The starting design is a 69-residue helical minibinder that lays its first and third helices against a 2,3-diphosphoglycerate-dependent phosphoglycerate mutase from Porphyromonadaceae. All structures here are computed, and every effect on binding is a prediction rather than a measurement.

Target sequence: MKVSLIRHTSVLLNGNEFCYGVTDVDVIPENFEREAQMAKREIIELSPDAVFTSPLQRAVRLASYCGYPQAQRDDRLKEMNFGDWEGKPWAEILTTEDIPNFFSYYINNPTPNGESLQDQLNRVQHFFEEKKRENYRHILLFCHGGVINCARTIVGQATIETAFASLPGFASHTLLEF

Starting binder: MTYEELLKRIKRFYRNFKDEFSDEDRETQERLIALDGDDSDVPEVYEALMGVASNLAKGYFGNEIESMR

The two are predicted to dock like this:
Amino acid sequence: MKVSLIRHTSVLLNGNEFCYGVTDVDVIPENFEREAQMAKREIIELSPDAVFTSPLQRAVRLASYCGYPQAQRDDRLKEMNFGDWEGKPWAEILTTEDIPNFFSYYINNPTPNGESLQDQLNRVQHFFEEKKRENYRHILLFCHGGVINCARTIVGQATIETAFASLPGFASHTLLEF
Amino acid sequence: MTYEELLKRIKRFYRNFKDEFSDEDRETQERLIALDGDDSDVPEVYEALMGVASNLAKGYFGNEIESMR
Repeated sequence: MKVSLIRHTSVLLNGNEFCYGVTDVDVIPENFEREAQMAKREIIELSPDAVFTSPLQRAVRLASYCGYPQAQRDDRLKEMNFGDWEGKPWAEILTTEDIPNFFSYYINNPTPNGESLQDQLNRVQHFFEEKKRENYRHILLFCHGGVINCARTIVGQATIETAFASLPGFASHTLLEF
Repeated sequence: MTYEELLKRIKRFYRNFKDEFSDEDRETQERLIALDGDDSDVPEVYEALMGVASNLAKGYFGNEIESMR
């Protein structure tokens, strides 16, 4: 099964400075059309059997712009739920938390009132196992950097430990084989 | 925040991420830990700590910082 994964466009909260996942941050209006056109150009020649989207508005807006306003929303495609960290500066989180192995600790341990990376990986894996049983040839997904790295981990292109180290760019197209 | 509270935060941050810092950022924190400061220094010292923490975050969570040409 071929899977095309599109990362949403740039958003009003700078993720290099602020933690956000499930917080429904909206797109940067000045950047949206340019970035969305980049994504649309990458996928214009595709003939997907089905189209799915994260229900978060930054992904839904891109799906609609690309010609898929009826893309099926699926909660398993949401970005990570960071719980109490949502909206806080990363610098504040890192300087306040007393966890010696911070980056590895949250692979298997949820954030306060949130989820772990393994929790996100599990729900993304469940989505792909279900869709593979439904005999799709090619599906198109509008989603998030964390979801794309989960997908890359599932197919063996990355490890869960590297999921925080890099993400695909805004409006990028990642093509995977499941 | 008092200078004593800020110093505790710097030491904890340094301890918890010791092997993750660049040489420059490690040296900056060692200088901050060694500084014999008081409450009047808090704004400048806090900004320096946040600068190092922001660099660490960008190196680890740098998914939003892709250099644009």

In helix 1, binder F13 and F17 cover a largely nonpolar patch formed by target L94, T95, F102 and F103, while binder R15 pairs with target D98. Helix 3 runs across target A91 and W90 and ends near target R7 and Y20. This design is the first template, the best design so far, against which a mutant is judged.

The first mutant is E64->L + I65->Q. Binder E64 forms a salt bridge with target R7, hydrogen-bonds to target Y20 and touches target G15; binder I65 rests on target N16. Following these mutations, the binder is predicted to bind far less tightly. No reliable pose emerges, perhaps because a polar anchor disappears without replacement, although either mutation could be responsible.

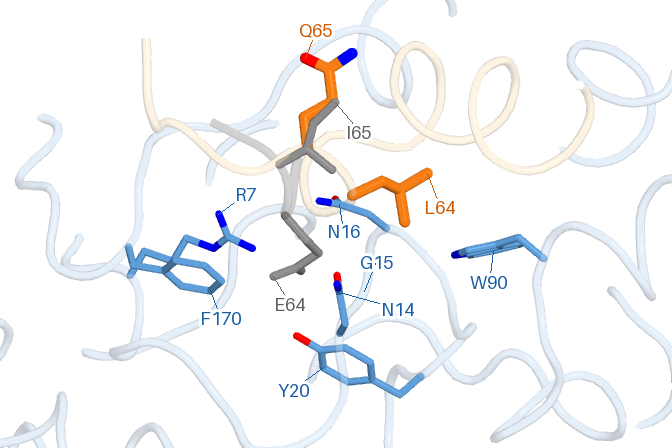
E64->L + I65->Q laid onto the template's pose near target R7, N16 and Y20, with old side chains gray, new ones orange and target residues blue. In every panel, a dashed line is a polar contact in that particular model; the text goes by what most predictions agree on, which may be fewer bonds.

F13->E replaces a ring lying against target L94 and T95. Introducing it sharply lowers the predicted affinity. The binder finds no dependable placement, probably because a carboxylate is costly to desolvate against this surface.

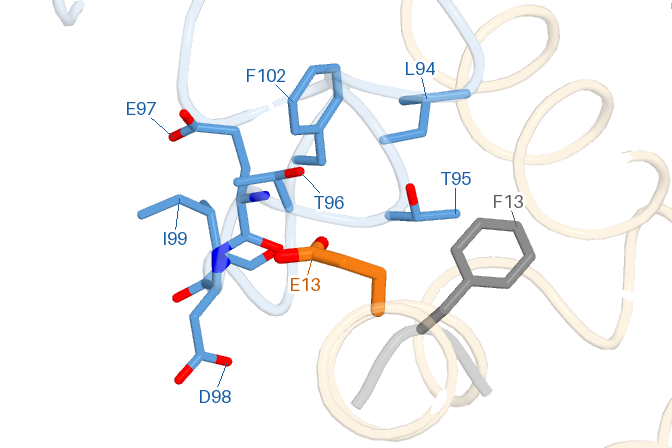
F13->E laid onto the template's pose, beside target L94 and T95.

F17->V + I65->Y alters the contacts with target L94, F102 and F103 and with target N16, respectively. The modelled interaction suffers. The pose shifts, binder V17 keeps only target F103, and binder Y65 grazes target F170. Valine seems too short to span the patch, though the tyrosine may share the blame.

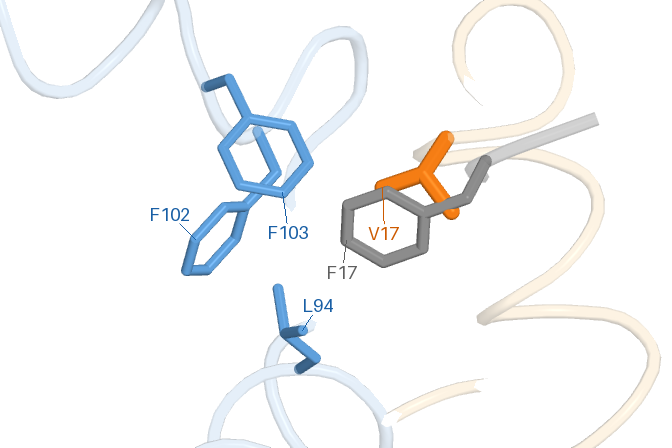
F17->V with target L94, F102 and F103.

F17->N changes that same ring alone, exchanging it for a small amide. It is expected to yield a much looser binder. The pose becomes uncertain, suggesting that this leucine and phenylalanine cluster needs a large hydrophobic partner.

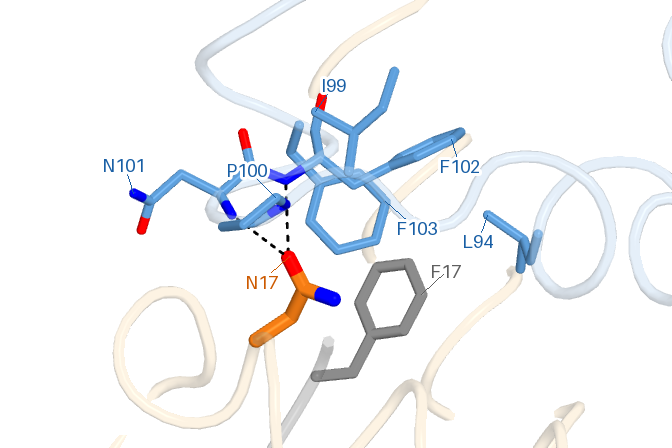
F17->N near target L94, F102 and F103.

E64->R + R69->Q reverses the charge facing target R7 and changes the binder's last residue, which has no stable contact. This is likely a better binder, and it becomes the template. In a shifted pose, binder R64 lies on target F103. Binder Q69 hydrogen-bonds to the backbone of target G15 and Y20, touches target F82, and bonds through its own backbone to target E79. Binder I65 gains target W90 and F103, while binder F17 gives up the latter. The newly anchored tail plausibly outweighs the lost salt bridge, but neither mutation is tested alone.

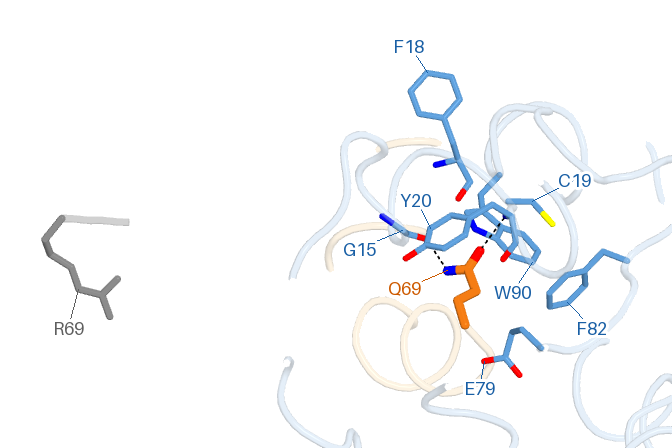
R69->Q among target G15, Y20, E79 and F82, with the old binder laid onto the new pose.

R9->T shortens a side chain resting on target T95. Following this mutation, the binder is predicted to bind about as tightly as the template, which is retained. Threonine makes the same contact, so arginine's charge appears dispensable here.

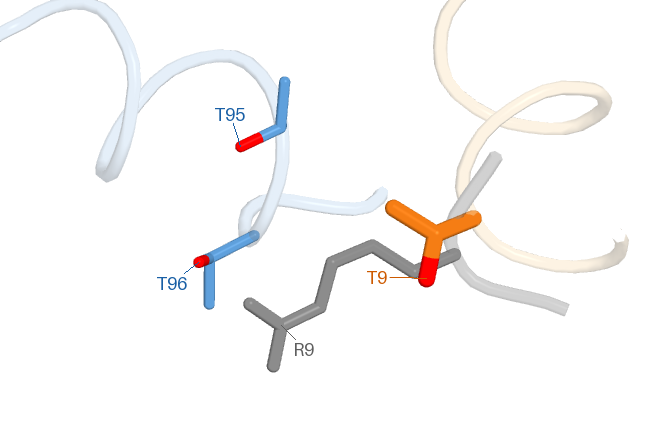
R9->T beside target T95 and T96.

A53->P + Q69->A changes an alanine facing target A91 and the glutamine held by target G15, Y20 and F82. Introducing the pair greatly lowers the computed affinity. No convincing pose remains. Proline may distort helix 3 where it meets the target, and alanine cannot supply glutamine's side-chain hydrogen bonds; either could suffice.

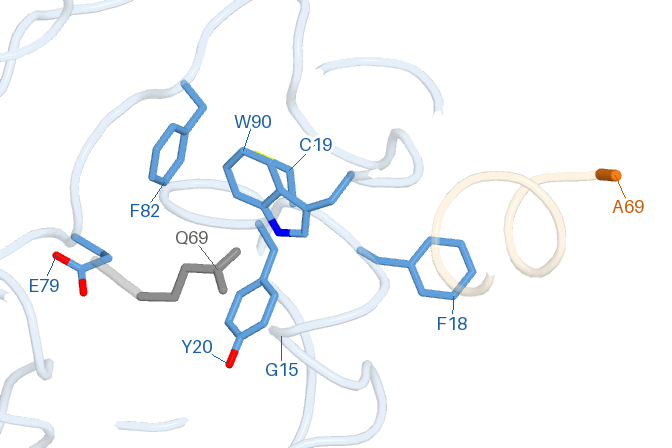
Q69->A laid onto the template's pose, near target G15, Y20 and F82.

In K58->L + G62->H, the original lysine touches target N16 and forms a salt bridge with target E17, while the glycine has no steady partner. The predicted interaction suffers badly. Both new residues lean on target N16, with histidine adding a hydrogen bond, but contact with target E17 is gone. That loss, or crowding of the target loop, may explain the result.

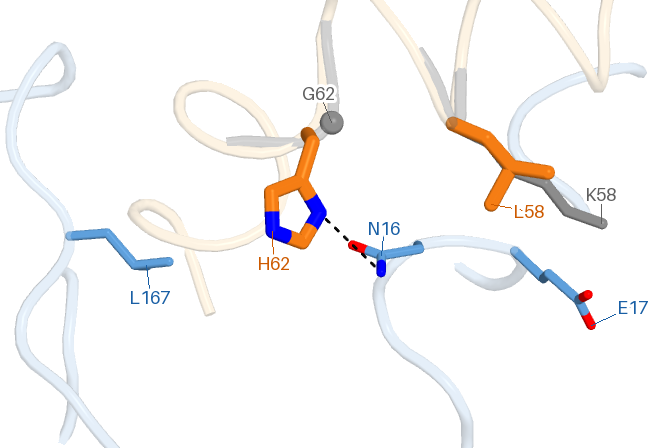
K58->L + G62->H with target N16, E17 and L167.

F17->K puts a charge where the ring now meets target L94 and F102. Applied to the template, it yields a far looser binder in the prediction. Lysine only brushes target P100 and N101, and the distant salt bridge to target E17 disappears. Length without a hydrophobic tip is apparently no substitute for the ring.

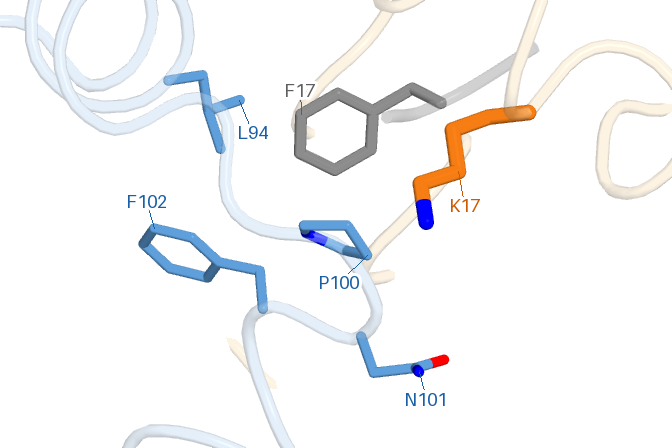
F17->K with target L94, P100, N101 and F102.

F17->I + F61->M replaces that ring and another lying on target F103. The result is likely a much poorer binder. Binder I17 makes no lasting contact, although binder M61 reaches target L94, F102 and F103. The effects cannot be separated, but hydrophobicity without the right reach and shape seems insufficient.

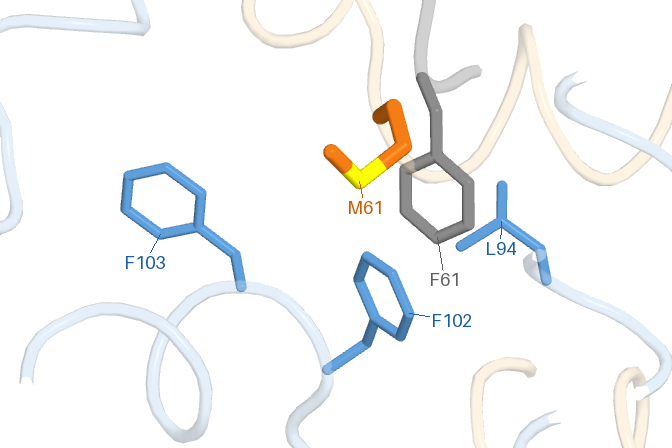
F61->M against target L94, F102 and F103.

R12->K + K58->Y changes an arginine that touches target D98 and hydrogen-bonds to the backbone of target T95 and T96, along with the lysine paired with target E17. After both mutations, binding is expected to be about as tight as before, and the template stands. Binder K12 keeps only target D98. Binder Y58 touches target N16 and E17 and hydrogen-bonds to target N14, while binder R9 bonds to target T96. These gains may offset the lost hydrogen bonds and salt bridge.

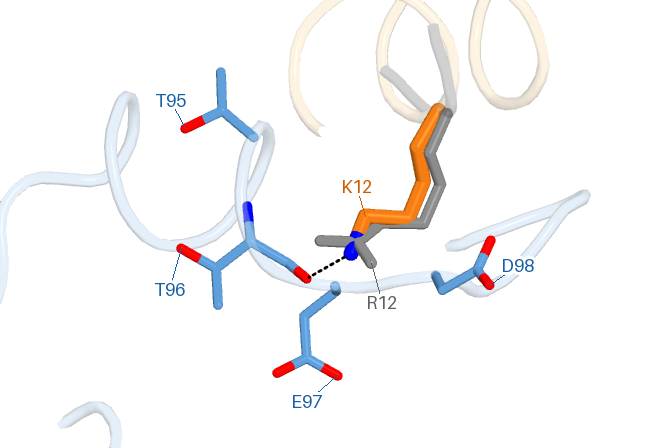
R12->K near target T95, T96 and D98.

F13->M substitutes a flexible nonpolar chain for the ring on target L94 and T95. Introducing it lowers the predicted affinity. Methionine retains only target T95, which binder R9 no longer touches. The penalty is milder than with glutamate, suggesting that both nonpolar character and breadth matter.

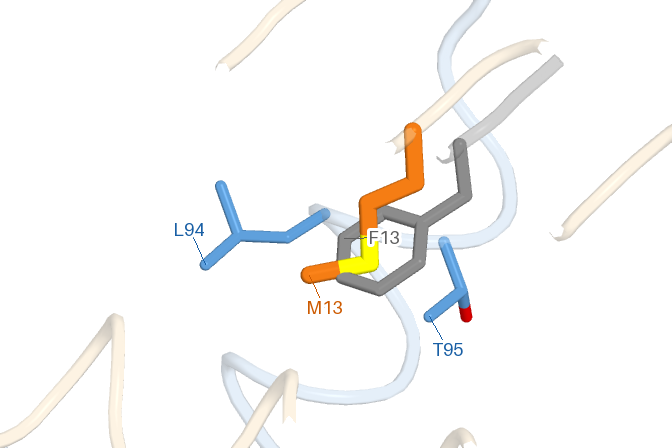
F13->M against target L94 and T95.

Q29->M + Y60->P changes residues in helices 2 and 3, neither in steady contact with the target in the current pose. The modelled interaction benefits, and this mutant becomes the template. Neither new residue makes a steady contact either. Binder S67 gains a hydrogen bond to the backbone of target S166, and the backbone of binder Q69 switches from target E79 to R7. The tail may be repositioned indirectly, but the contacts do not establish a cause.

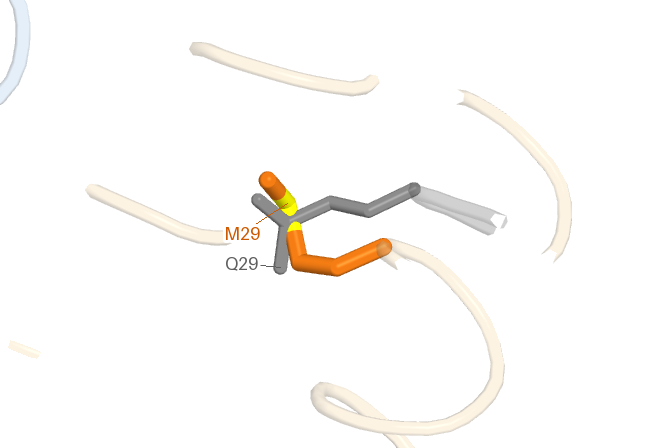
Q29->M, with no target residue close enough to be drawn.

R9->P + I65->V alters residues resting on target T95 and W90, respectively. The pair is predicted to yield a looser binder. Valine keeps its contact, whereas proline scarcely reaches target T95, and binder N16 trades its hydrogen bond with target D98 for one to the backbone of target E97. Since threonine is tolerated at binder position 9, proline may be disturbing helix 1, though valine could contribute.

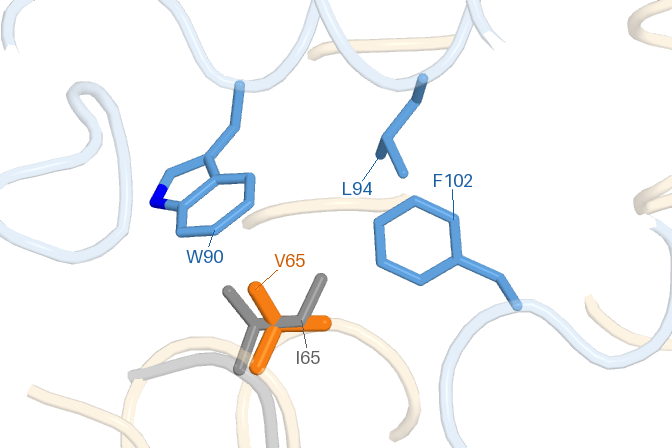
I65->V with target W90, L94 and F102.

S54->E + R64->P changes a serine grazing target A91 and the arginine on target F103. The mutant is likely on par with the template and is not kept. Glutamate still only skims target A91, and proline lightly touches target F103 and F164. New hydrogen bonds from the tail, including to target G146 and W90, may compensate for the reduced packing.

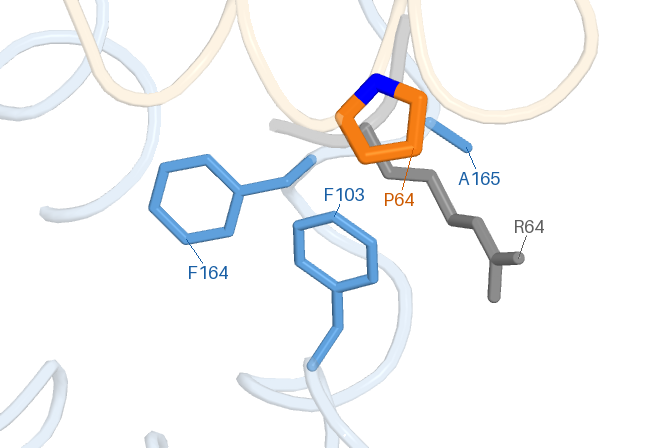
R64->P near target F103, F164 and A165.

G62->K adds a long, charged side chain at a position with no stable contact. Following this mutation, the binder is predicted to bind more tightly, and the lysine is kept. It merely brushes target N16, but binder E66 now hydrogen-bonds to that residue, and binder R64 bonds to the backbone of target F103 and touches target F164. The benefit may be indirect, with lysine steadying the helix better than glycine.

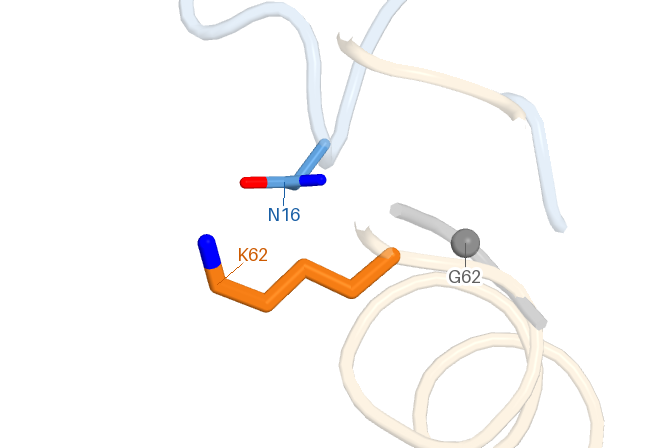
G62->K beside target N16.

The best design overall carries Q29->M + Y60->P + G62->K + E64->R + R69->Q and is predicted to bind far better than the starting design.

Final binder: MTYEELLKRIKRFYRNFKDEFSDEDRETMERLIALDGDDSDVPEVYEALMGVASNLAKGPFKNRIESMQ

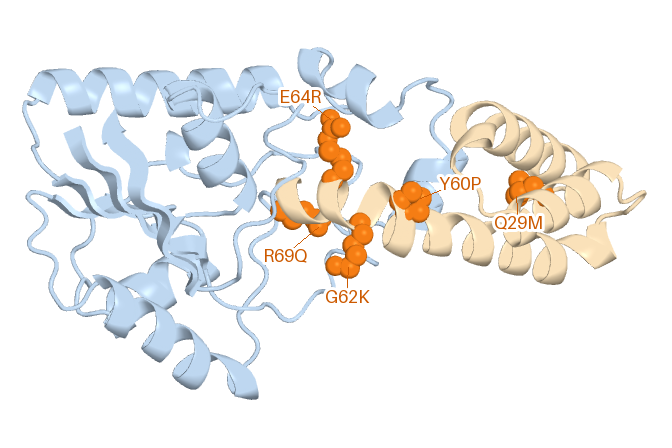
The final complex, with the target pale blue, the binder pale orange and side chains that differ from the start as orange spheres.

The predictions favor a binder held at two sites. At the first, phenylalanines at binder positions 13 and 17 cover target L94, T95 and F102, with binder F61 alongside and binder R15 and N16 offering a charge and a hydrogen bond to target D98. At the second, binder R64, I65 and M68 pack among target W90, F103 and F164, while binder E66, S67 and Q69 supply hydrogen bonds, the glutamine reaching the backbone of target G15 and Y20.

Within the binder, lysine is favored over glycine at position 62, position 58 fares best with a side chain that reaches target E17, and position 9 accepts threonine. The predictions chiefly disfavor smaller, polar or charged replacements for binder F13 and F17. Proline, tried only in pairs, appears tolerable at binder positions 60 and 64 but is suspect at 9 and 53, as is removing the terminal glutamine's amide.